Scientist: A tyrosine flanked by glutamates stands out at this site on acyl carrier protein from Cytobacillus, and the binder is an antibody Fv.

The target sequence is: MDKKCISKKIDAVIKKELNLNDDFVLNHENNFVETLGLDSLMLVNLLVAFENDPLLQLNIAGLTYEDLENINTLTDYVLNQSKRS

The starting design is: VH: DVQLQESGPSLVKPSQTLSLTCSVTGDSITSGRWSWIRKFPGNRLEYMGYVNSNGYTYYNPSLKSRISITRDTSKNQYYLDLNSVTTEDTATYYCANEKKGYWGQGTLVTVSA VL: DIVLTQSPATLSVTPGNSVSLSCRASQSVVNFLHWYQQKSHESPRLLIKAASTLMSGIPSRFSGSGSGTDFTLSINSVETEDFGMYFCQQQFLPPFTFGGGTKLEIK

A model of the two together, with the target as the first chain:
């Protein structure tokens, strides 16, 4: 799975979990936790959705807040986590 | 090894701006998250804010726009400005790279008339 | 803000005994919980990251456990160098808040 594919899936999962329209624009360089005003429950639910997505299969155990800063940093984490598994 | 060193005045008068510098060696401030954290008398720690690798800043809402964090990548330094200080801002101020667990030595700033 | 409550506030222990320090979060922080030691006149020292990962150079008598809202720092066979303050910090949602600390002191 290439970088563009992963970032597109992350974008789509965020929109689905937060009930945003598909045409809602997320800037992938912006901090989505702060921009979208996520609280703890919303962020936990989002991480679980990333973990359960069959293409992403996010490994929460190795994740840090720096990896969550924006969609691009999270994309890079997902790319590197597959090399571990 | 990465080293962080705080510098600035040890005494500031009420209503003035507290300004501190963190000088970083052994790593570039264009990589990672670079934070300001303070410790009040009585051992209470407060997270103040950060500047990250691409210059994005976060500020603790408790500081209500009094805070500004900036950087100078050519000097490998980042800065804290805290406006309109009161005696309640008396604390030891730390700069830190939290991901790597590196902290500066801390600098005590006393706010007193 | 996520509030971290540490207990006990003070823990008196004879060297050689084992202790456990508690940190409870007001909301889930998953495993984004870090433990620091701070001795008098020193900077905080990161002991444990991500609830249970021991940092390089930290003695193996330190360990961390927990997830979600309840976390524990354990020190097996406390040594005299271990006395000082212990803080937890969550790095799940900014502001990345700290607990009020536990003072570990000689009995």
């Amino acid at each position: 799975m290439d970088k563009k594919c992963i970032s597109k899936k992350i974008d789509a999962v965020i929109k689905k979990e937060l009930n945003l329209n598909d045409d809602f624009v997320l800037n992938h360089e912006n901090n989505f936790v702060e921009t979208l005003g996520l609280d703890s429950l919303m962020l936990v639910n989002l991480l679980v959705a990333f973990e359960n997505d069959p293409l992403l299969q996010l490994n929460i155990a190795g994740l840090t807040y720096e990896d969550l800063e924006n969609i691009n940093t999270l994309t890079d984490y997902v790319l590197n986590q597959s090399k571990r598994s | 090894d990465v080293q962080l060193q705080e510098s600035g005045p040890s005494l500031v008068k009420p209503s003035q701006t507290l300004s501190l510098t963190c000088s970083v060696t052994g790593d570039s401030i264009t990589s990672g998250r670079w934070s300001w954290i303070r410790k009040f008398p009585g051992n209470r720690l407060e997270y103040m804010g950060y500047v990250n690798s691409n210059g994005y800043t976060y500020y603790n809402p408790s500081l209500k726009s009094r805070i500004s964090i900036t950087r100078d990548t050519s000097k490998n330094q980042y800065y804290l400005d805290l406006n309109s200080v009161t005696t309640e801002d008396t604390a030891t101020y730390y700069c830190a790279n939290e991901k790597k667990g590196y902290w500066g030595q801390g600098t005590l700033v006393t706010v007193s008339a | 803000d996520i509030v971290l409550t540490q207990s006990p506030a003070t823990l008196s222990v004879t060297p050689g005994n084992s202790v456990s320090l508690s940190c409870r979060a007001s909301q889930s922080v998953v495993n984004f919980l870090h433990w620091y030691q701070q001795k008098s006149h020193e900077s905080p020292r990161l002991l444990i990251k991500a609830a249970s990962t021991l940092m390089s150079g930290i003695p193996s008598r330190f360990s961390g456990s927990g997830s979600g809202t309840d976390f524990t720092l354990s020190i097996n066979s406390v040594e005299t160098e271990d006395f000082g303050m212990y803080f937890c910090q969550q790095q799940f949602l900014p502001p990345f808040t700290f607990g009020g600390g536990t003072k570990l002191e000689i009995k």

How do they meet?

Colleague: Every structure and binding effect I describe is predicted by computation, not measured. Numbering runs sequentially along each chain, without an antibody scheme. That tyrosine, target Tyr65, lies against light-chain Pro94 and Phe96. The light chain also covers a hydrophobic stretch including target Leu43, Val44 and Leu47, while the heavy chain faces target Glu34, Glu66 and Glu69.

Scientist: The first trial is light-chain F32T, in CDR-L1. What happens?

Colleague: It underperforms the start in silico. The phenylalanine rests against target Leu63, Thr64 and Leu68, whereas the threonine variant cannot be placed reliably. A small polar side chain probably cannot cover that largely nonpolar patch, so the start remains the running best.

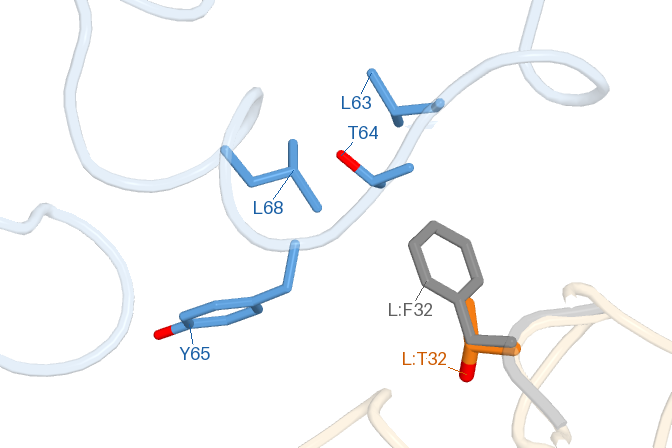
Light-chain F32T is overlaid on the earlier pose, with the old side chain gray, the new one orange, and target Leu63, Thr64, Tyr65 and Leu68 blue. Dashes in these pictures mark polar contacts in a single prediction; the text counts only contacts that most of the models share.

Scientist: What about light-chain P94L, in CDR-L3?

Colleague: In silico it outperforms the start by a wide margin and becomes the running best. Proline touches only target Tyr65, while leucine also reaches Glu34. Heavy-chain Arg33 and Tyr50 now lean on target Tyr65 too, the latter adding a hydrogen bond, although heavy-chain Tyr56 loses its bond to target Glu34. The longer side chain seems to help both chains close around the target's tyrosine.

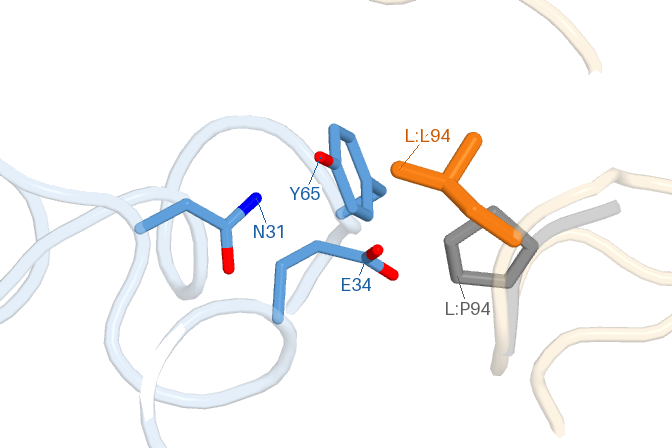
Light-chain P94L is shown with target Asn31, Glu34 and Tyr65.

Scientist: And heavy-chain Y50F with light-chain L93I?

Colleague: The pair underperforms the running best in silico. Heavy-chain Tyr50, in CDR-H2, hydrogen-bonds to target Tyr65 and Glu69, but phenylalanine only grazes Glu69, and heavy-chain Arg33 and Asn52 lose packing too. The isoleucine keeps leucine's contacts with target Asp39 and Ser40 and adds Leu43. The missing hydroxyl is a plausible cause, though neither replacement is tested alone.

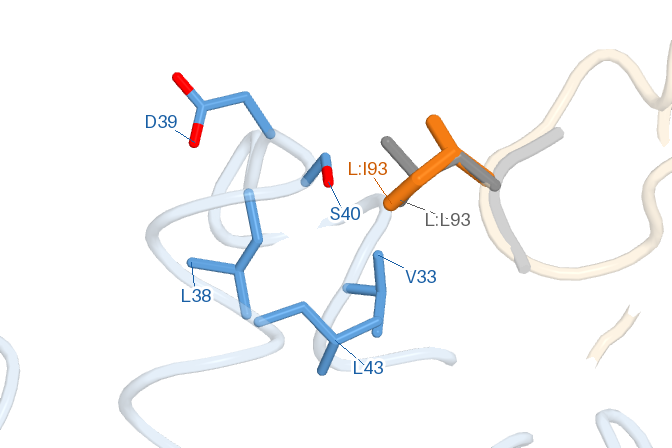
Light-chain L93I appears beside target Asp39, Ser40 and Leu43.

Scientist: How do heavy-chain S53K and light-chain S28R fare?

Colleague: Together they outperform the running best in silico, and both are carried forward. Light-chain Arg28, in CDR-L1, keeps serine's backbone hydrogen bond to target Ser40 and extends onto Val44. Heavy-chain position 53, in CDR-H2, has no lasting contact before or after. The added packing may help, but the credit belongs to the pair.

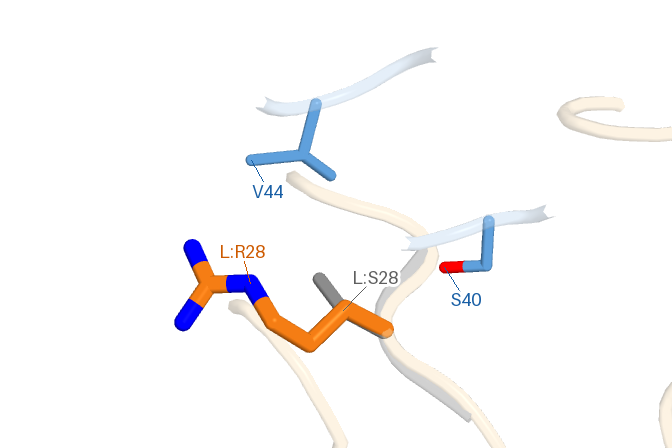
Light-chain S28R is drawn with target Ser40 and Val44.

Scientist: What comes of heavy-chain E98Q with light-chain R28S?

Colleague: That design underperforms heavily in silico. Serine retains the backbone bond to target Ser40 but gives up Val44. Heavy-chain position 98, in CDR-H3, makes no stable contact either way. Heavy-chain Arg33 and Tyr50 let go of target Tyr65, while heavy-chain Lys99 gains a salt bridge to target Glu66. Removing the glutamate's charge may rearrange its neighbors, though the two effects cannot be separated.

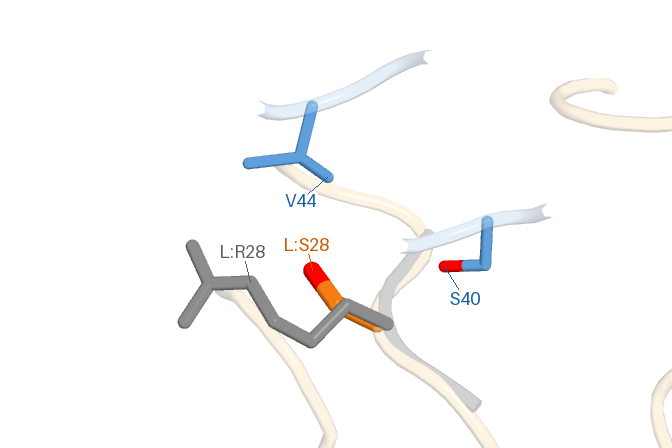
Target Ser40 and Val44 are shown beside light-chain R28S.

Scientist: What does light-chain L93K do on its own?

Colleague: It sharply underperforms the running best in silico. Leucine lies against target Asp39 and Ser40, and with lysine no dependable pose emerges. A positive charge near an aspartate might look attractive, but this spot appears to prefer a nonpolar side chain.

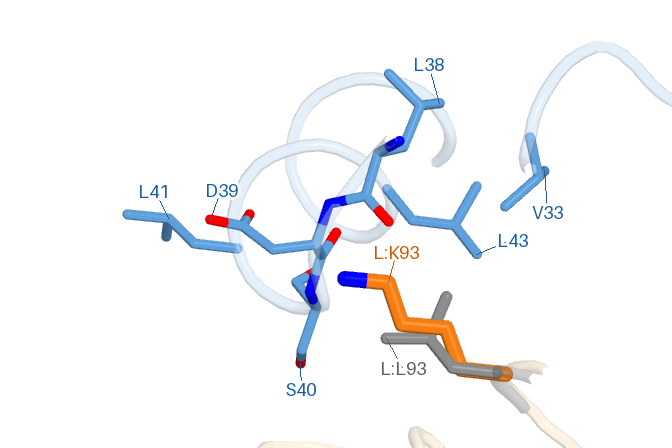
Light-chain L93K is overlaid on the earlier pose near target Leu38, Asp39, Ser40 and Leu43.

Scientist: Next is heavy-chain R33V with heavy-chain K99M. What is the result?

Colleague: In silico, the variant underperforms by a long way. Heavy-chain Arg33, in CDR-H1, touches target Tyr65 and forms a salt bridge with Glu66, which heavy-chain Lys99 also contacts. After the replacements the pose shifts: valine just brushes target Val44, and methionine settles on target Leu41 and Val44. Losing both positive charges probably releases the heavy chain from the acidic patch.

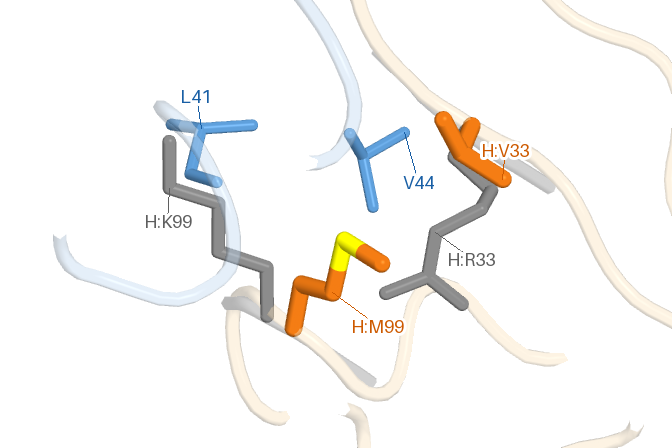
Heavy-chain R33V and K99M appear with target Leu41 and Val44, the old binder overlaid on the new pose.

Scientist: And light-chain F32I with light-chain F96Y?

Colleague: They underperform greatly in silico. The original rings meet target Leu63, Thr64 and Leu68 from position 32 and target Tyr65 from position 96, while the variant's placement is uncertain. Isoleucine lacks a flat aromatic face and tyrosine brings a hydroxyl that needs room, so either could be responsible.

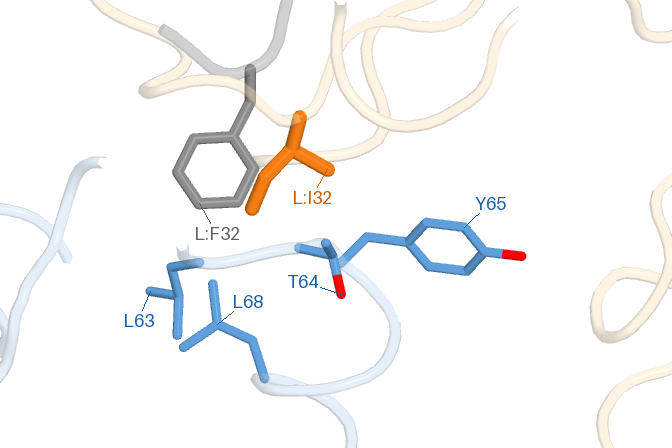
Light-chain F32I is shown with target Leu63, Thr64, Tyr65 and Leu68.

Scientist: How about heavy-chain Y50E with light-chain F96L?

Colleague: This combination also underperforms by a large margin in silico. Both original rings press against target Tyr65, and heavy-chain Tyr50 hydrogen-bonds to it and to target Glu69. The variant has no trustworthy pose. I infer a cost from lost aromatic packing, from placing an acid near target Glu69, or from both.

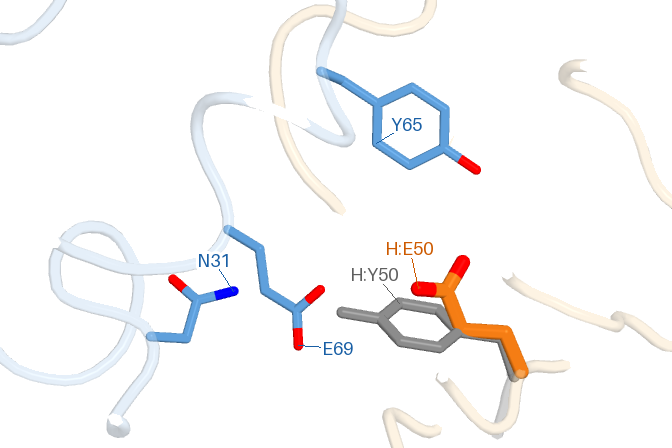
Heavy-chain Y50E is drawn among target Asn31, Tyr65 and Glu69.

Scientist: What happens with the adjacent light-chain replacements L93T and L94F?

Colleague: In silico they far underperform the running best. Light-chain Leu93 contacts target Asp39 and Ser40, and light-chain Leu94 spans target Glu34 and Tyr65. The new contacts cannot be assigned with confidence. Threonine may be too small and polar, or phenylalanine too bulky.

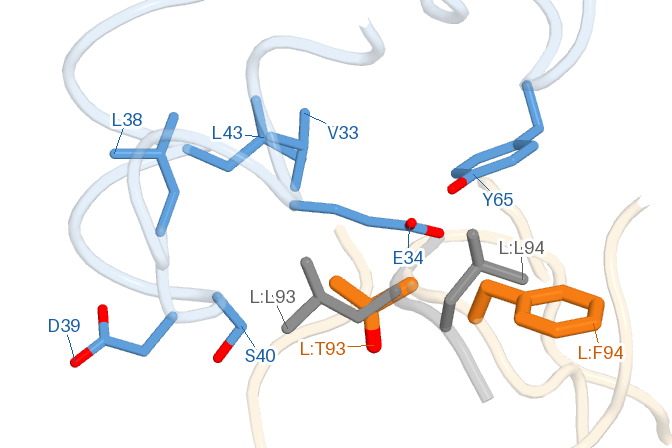
Light-chain L93T and L94F appear with target Glu34, Asp39, Ser40 and Tyr65.

Scientist: And heavy-chain R33Q with light-chain R28S?

Colleague: The result strongly underperforms in silico. Glutamine still touches target Glu66 and makes a backbone hydrogen bond with it, but lacks arginine's salt bridge and its contact with target Tyr65. Serine again loses target Val44. Heavy-chain Lys99 picks up a salt bridge to target Glu66, which apparently does not make up for the combined losses.

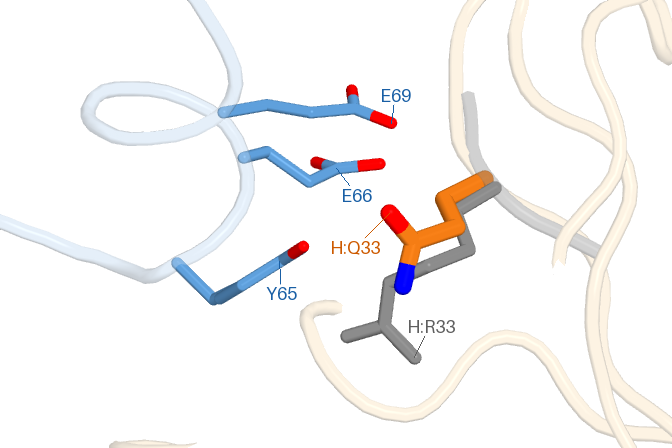
Heavy-chain R33Q is shown beside target Tyr65, Glu66 and Glu69.

Scientist: How does light-chain L94G compare?

Colleague: It underperforms the running best severely in silico. Leucine's contacts with target Glu34 and Tyr65 disappear, and glycine offers nothing steady in their place. Light-chain Phe32 gains contact with target Tyr65, but heavy-chain Tyr50 stops packing against target Glu69. Removing the side chain probably leaves a gap and loosens the loop.

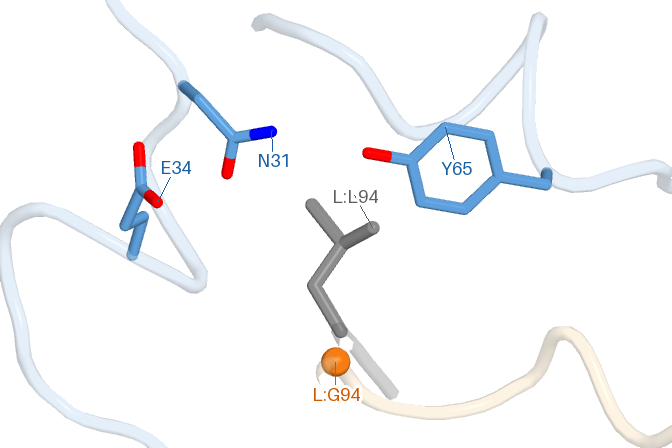
Target Asn31, Glu34 and Tyr65 are drawn around light-chain L94G.

Scientist: And light-chain L94I?

Colleague: Even this isomer underperforms by a wide margin in silico. Isoleucine keeps target Glu34 but misses Tyr65, and heavy-chain Tyr50 loses both its hydrogen bond and its packing with that tyrosine. Shape seems to matter beyond hydrophobicity: leucine branches farther from the backbone, which may let it reach the ring.

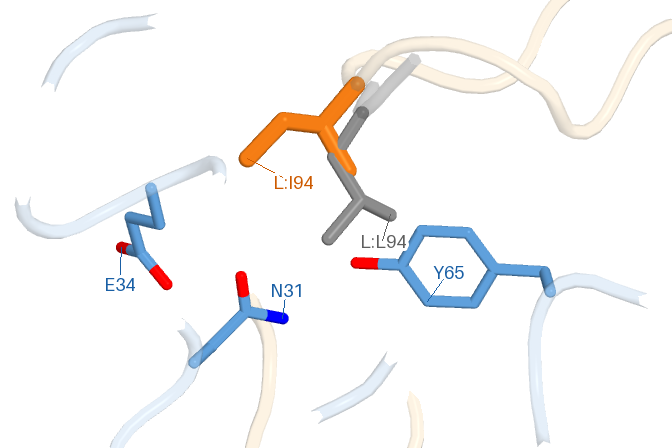
Light-chain L94I appears with target Asn31, Glu34 and Tyr65.

Scientist: What about light-chain L93N?

Colleague: In silico, asparagine greatly underperforms leucine. The packing against target Asp39 and Ser40 gives way to a complex too uncertain to read. Asparagine is close to leucine in size but polar, which again suggests a need for nonpolar character here.

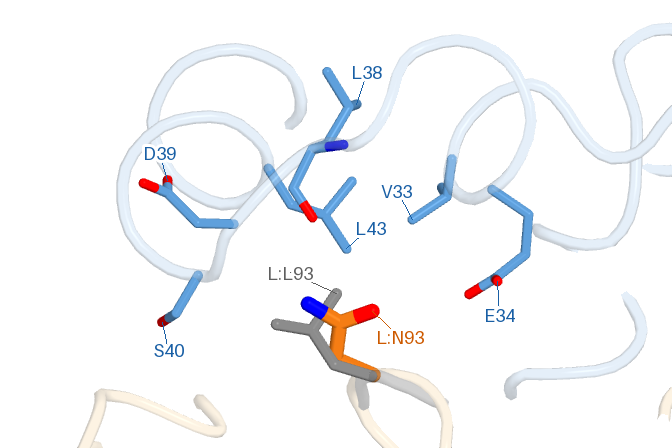
Light-chain L93N is overlaid on the earlier pose beside target Leu38, Asp39, Ser40 and Leu43.

Scientist: How do light-chain F92Y and F96Y do together?

Colleague: They underperform heavily in silico. Light-chain Phe92 lies across target Ser40, Leu43, Val44 and Leu47, and light-chain Phe96 meets target Tyr65. With tyrosines there, no convincing arrangement is predicted. Burying a hydroxyl without a partner is costly, which may be the trouble at either position.

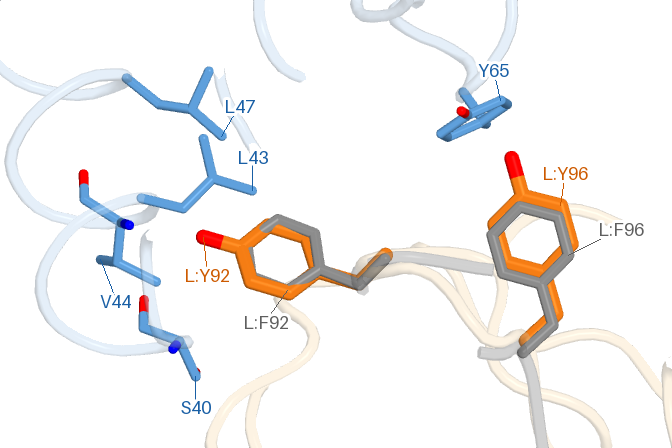
Light-chain F92Y and F96Y are overlaid on the earlier pose with target Ser40, Leu43, Val44, Leu47 and Tyr65.

Scientist: What does light-chain F32T do in the current running best?

Colleague: It underperforms in silico again, this time by a large margin. The ring that covers target Leu63, Thor64 and Leu68 is gone, and the pose is once more unreliable. The replacements adopted since the start do not seem to compensate for it.

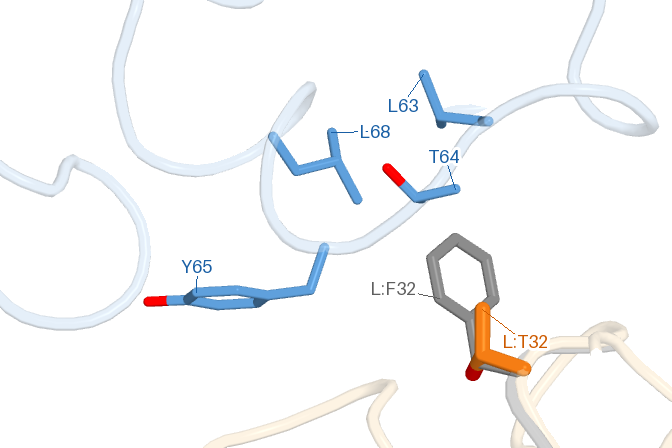
Light-chain F32T is overlaid on the earlier pose near target Leu63, Thor64, Tyr65 and Leu68.

Scientist: And the charge reversal, light-chain R28D?

Colleague: It roughly matches the running best in silico, so arginine stays. Aspartate preserves both the backbone hydrogen bond to target Ser40 and the contact with Val44. The sign of the charge therefore seems unimportant here.

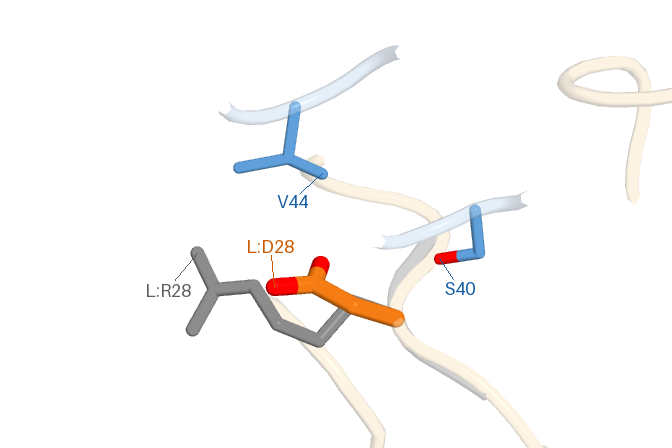
Light-chain R28D is shown with target Ser40 and Val44.

Scientist: What follows from light-chain N31S with light-chain F32L?

Colleague: The pair far underperforms in silico. Asparagine hydrogen-bonds to the backbone of target Ala61, whereas serine holds no regular contact. Leucine only skims target Leu63 and Thr64 and misses Leu68, all of which phenylalanine covers. Light-chain Leu94 also loses target Glu34. Either replacement could be loosening the modelled grip of CDR-L1.

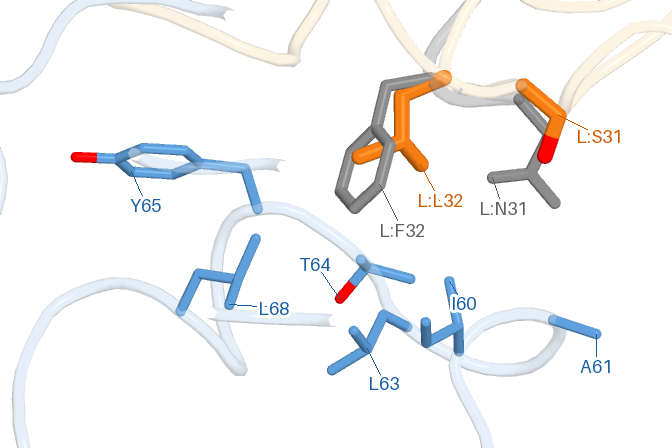
Light-chain F32L and N31S appear with target Ala61, Leu63, Thor64 and Leu68.

Scientist: Which design is best overall?

Colleague: The one carrying light-chain P94L and S28R with heavy-chain S53K. It far outperforms the start in silico, and its interface is predicted with confidence.

Its sequence is: VH: DVQLQESGPSLVKPSQTLSLTCSVTGDSITSGRWSWIRKFPGNRLEYMGYVNKNGYTYYNPSLKSRISITRDTSKNQYYLDLNSVTTEDTATYYCANEKKGYWGQGTLVTVSA VL: DIVLTQSPATLSVTPGNSVSLSCRASQRVVNFLHWYQQKSHESPRLLIKAASTLMSGIPSRFSGSGSGTDFTLSINSVETEDFGMYFCQQQFLLPFTFGGGTKLEIK

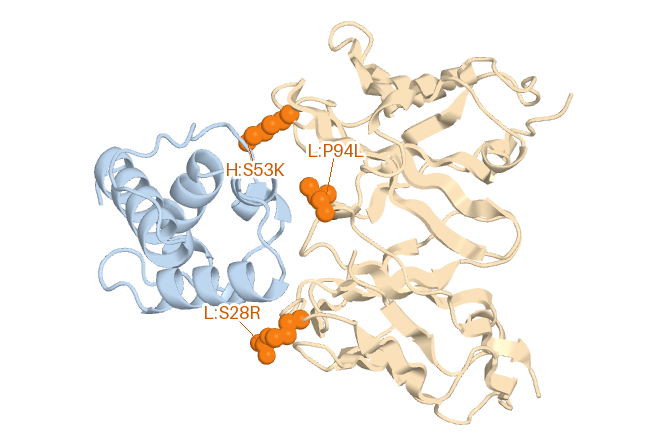
The whole final complex shows the target in pale blue and the binder in pale orange, with side chains that differ from the start as orange spheres.

Scientist: So what does this target want from a binder?

Colleague: The predictions favor enclosing target Tyr65 with light-chain Leu94 and Phe96 and heavy-chain Arg33 and Tyr50. On the acidic side, they favor that arginine's salt bridge to target Glu66, and hydrogen bonds from heavy-chain Tyr50 and Asn52 to target Glu69. Elsewhere on the light chain, they favor phenylalanines at 32 and 92 over the hydrophobic patches, leucine at 93, and asparagine at 31 against the target's backbone. Light-chain position 28 accepts arginine or aspartate, both of which reach target Val44.

The clearest things to avoid in the light chain are threonine at 32, lysine or asparagine at 93, and glycine or isoleucine at 94. With less certainty, because those replacements come in pairs, the predictions also disfavor adding hydroxyls to the CDR-L3 rings, or stripping the heavy chain of the positive charges and tyrosine hydroxyl that face the target's glutamates.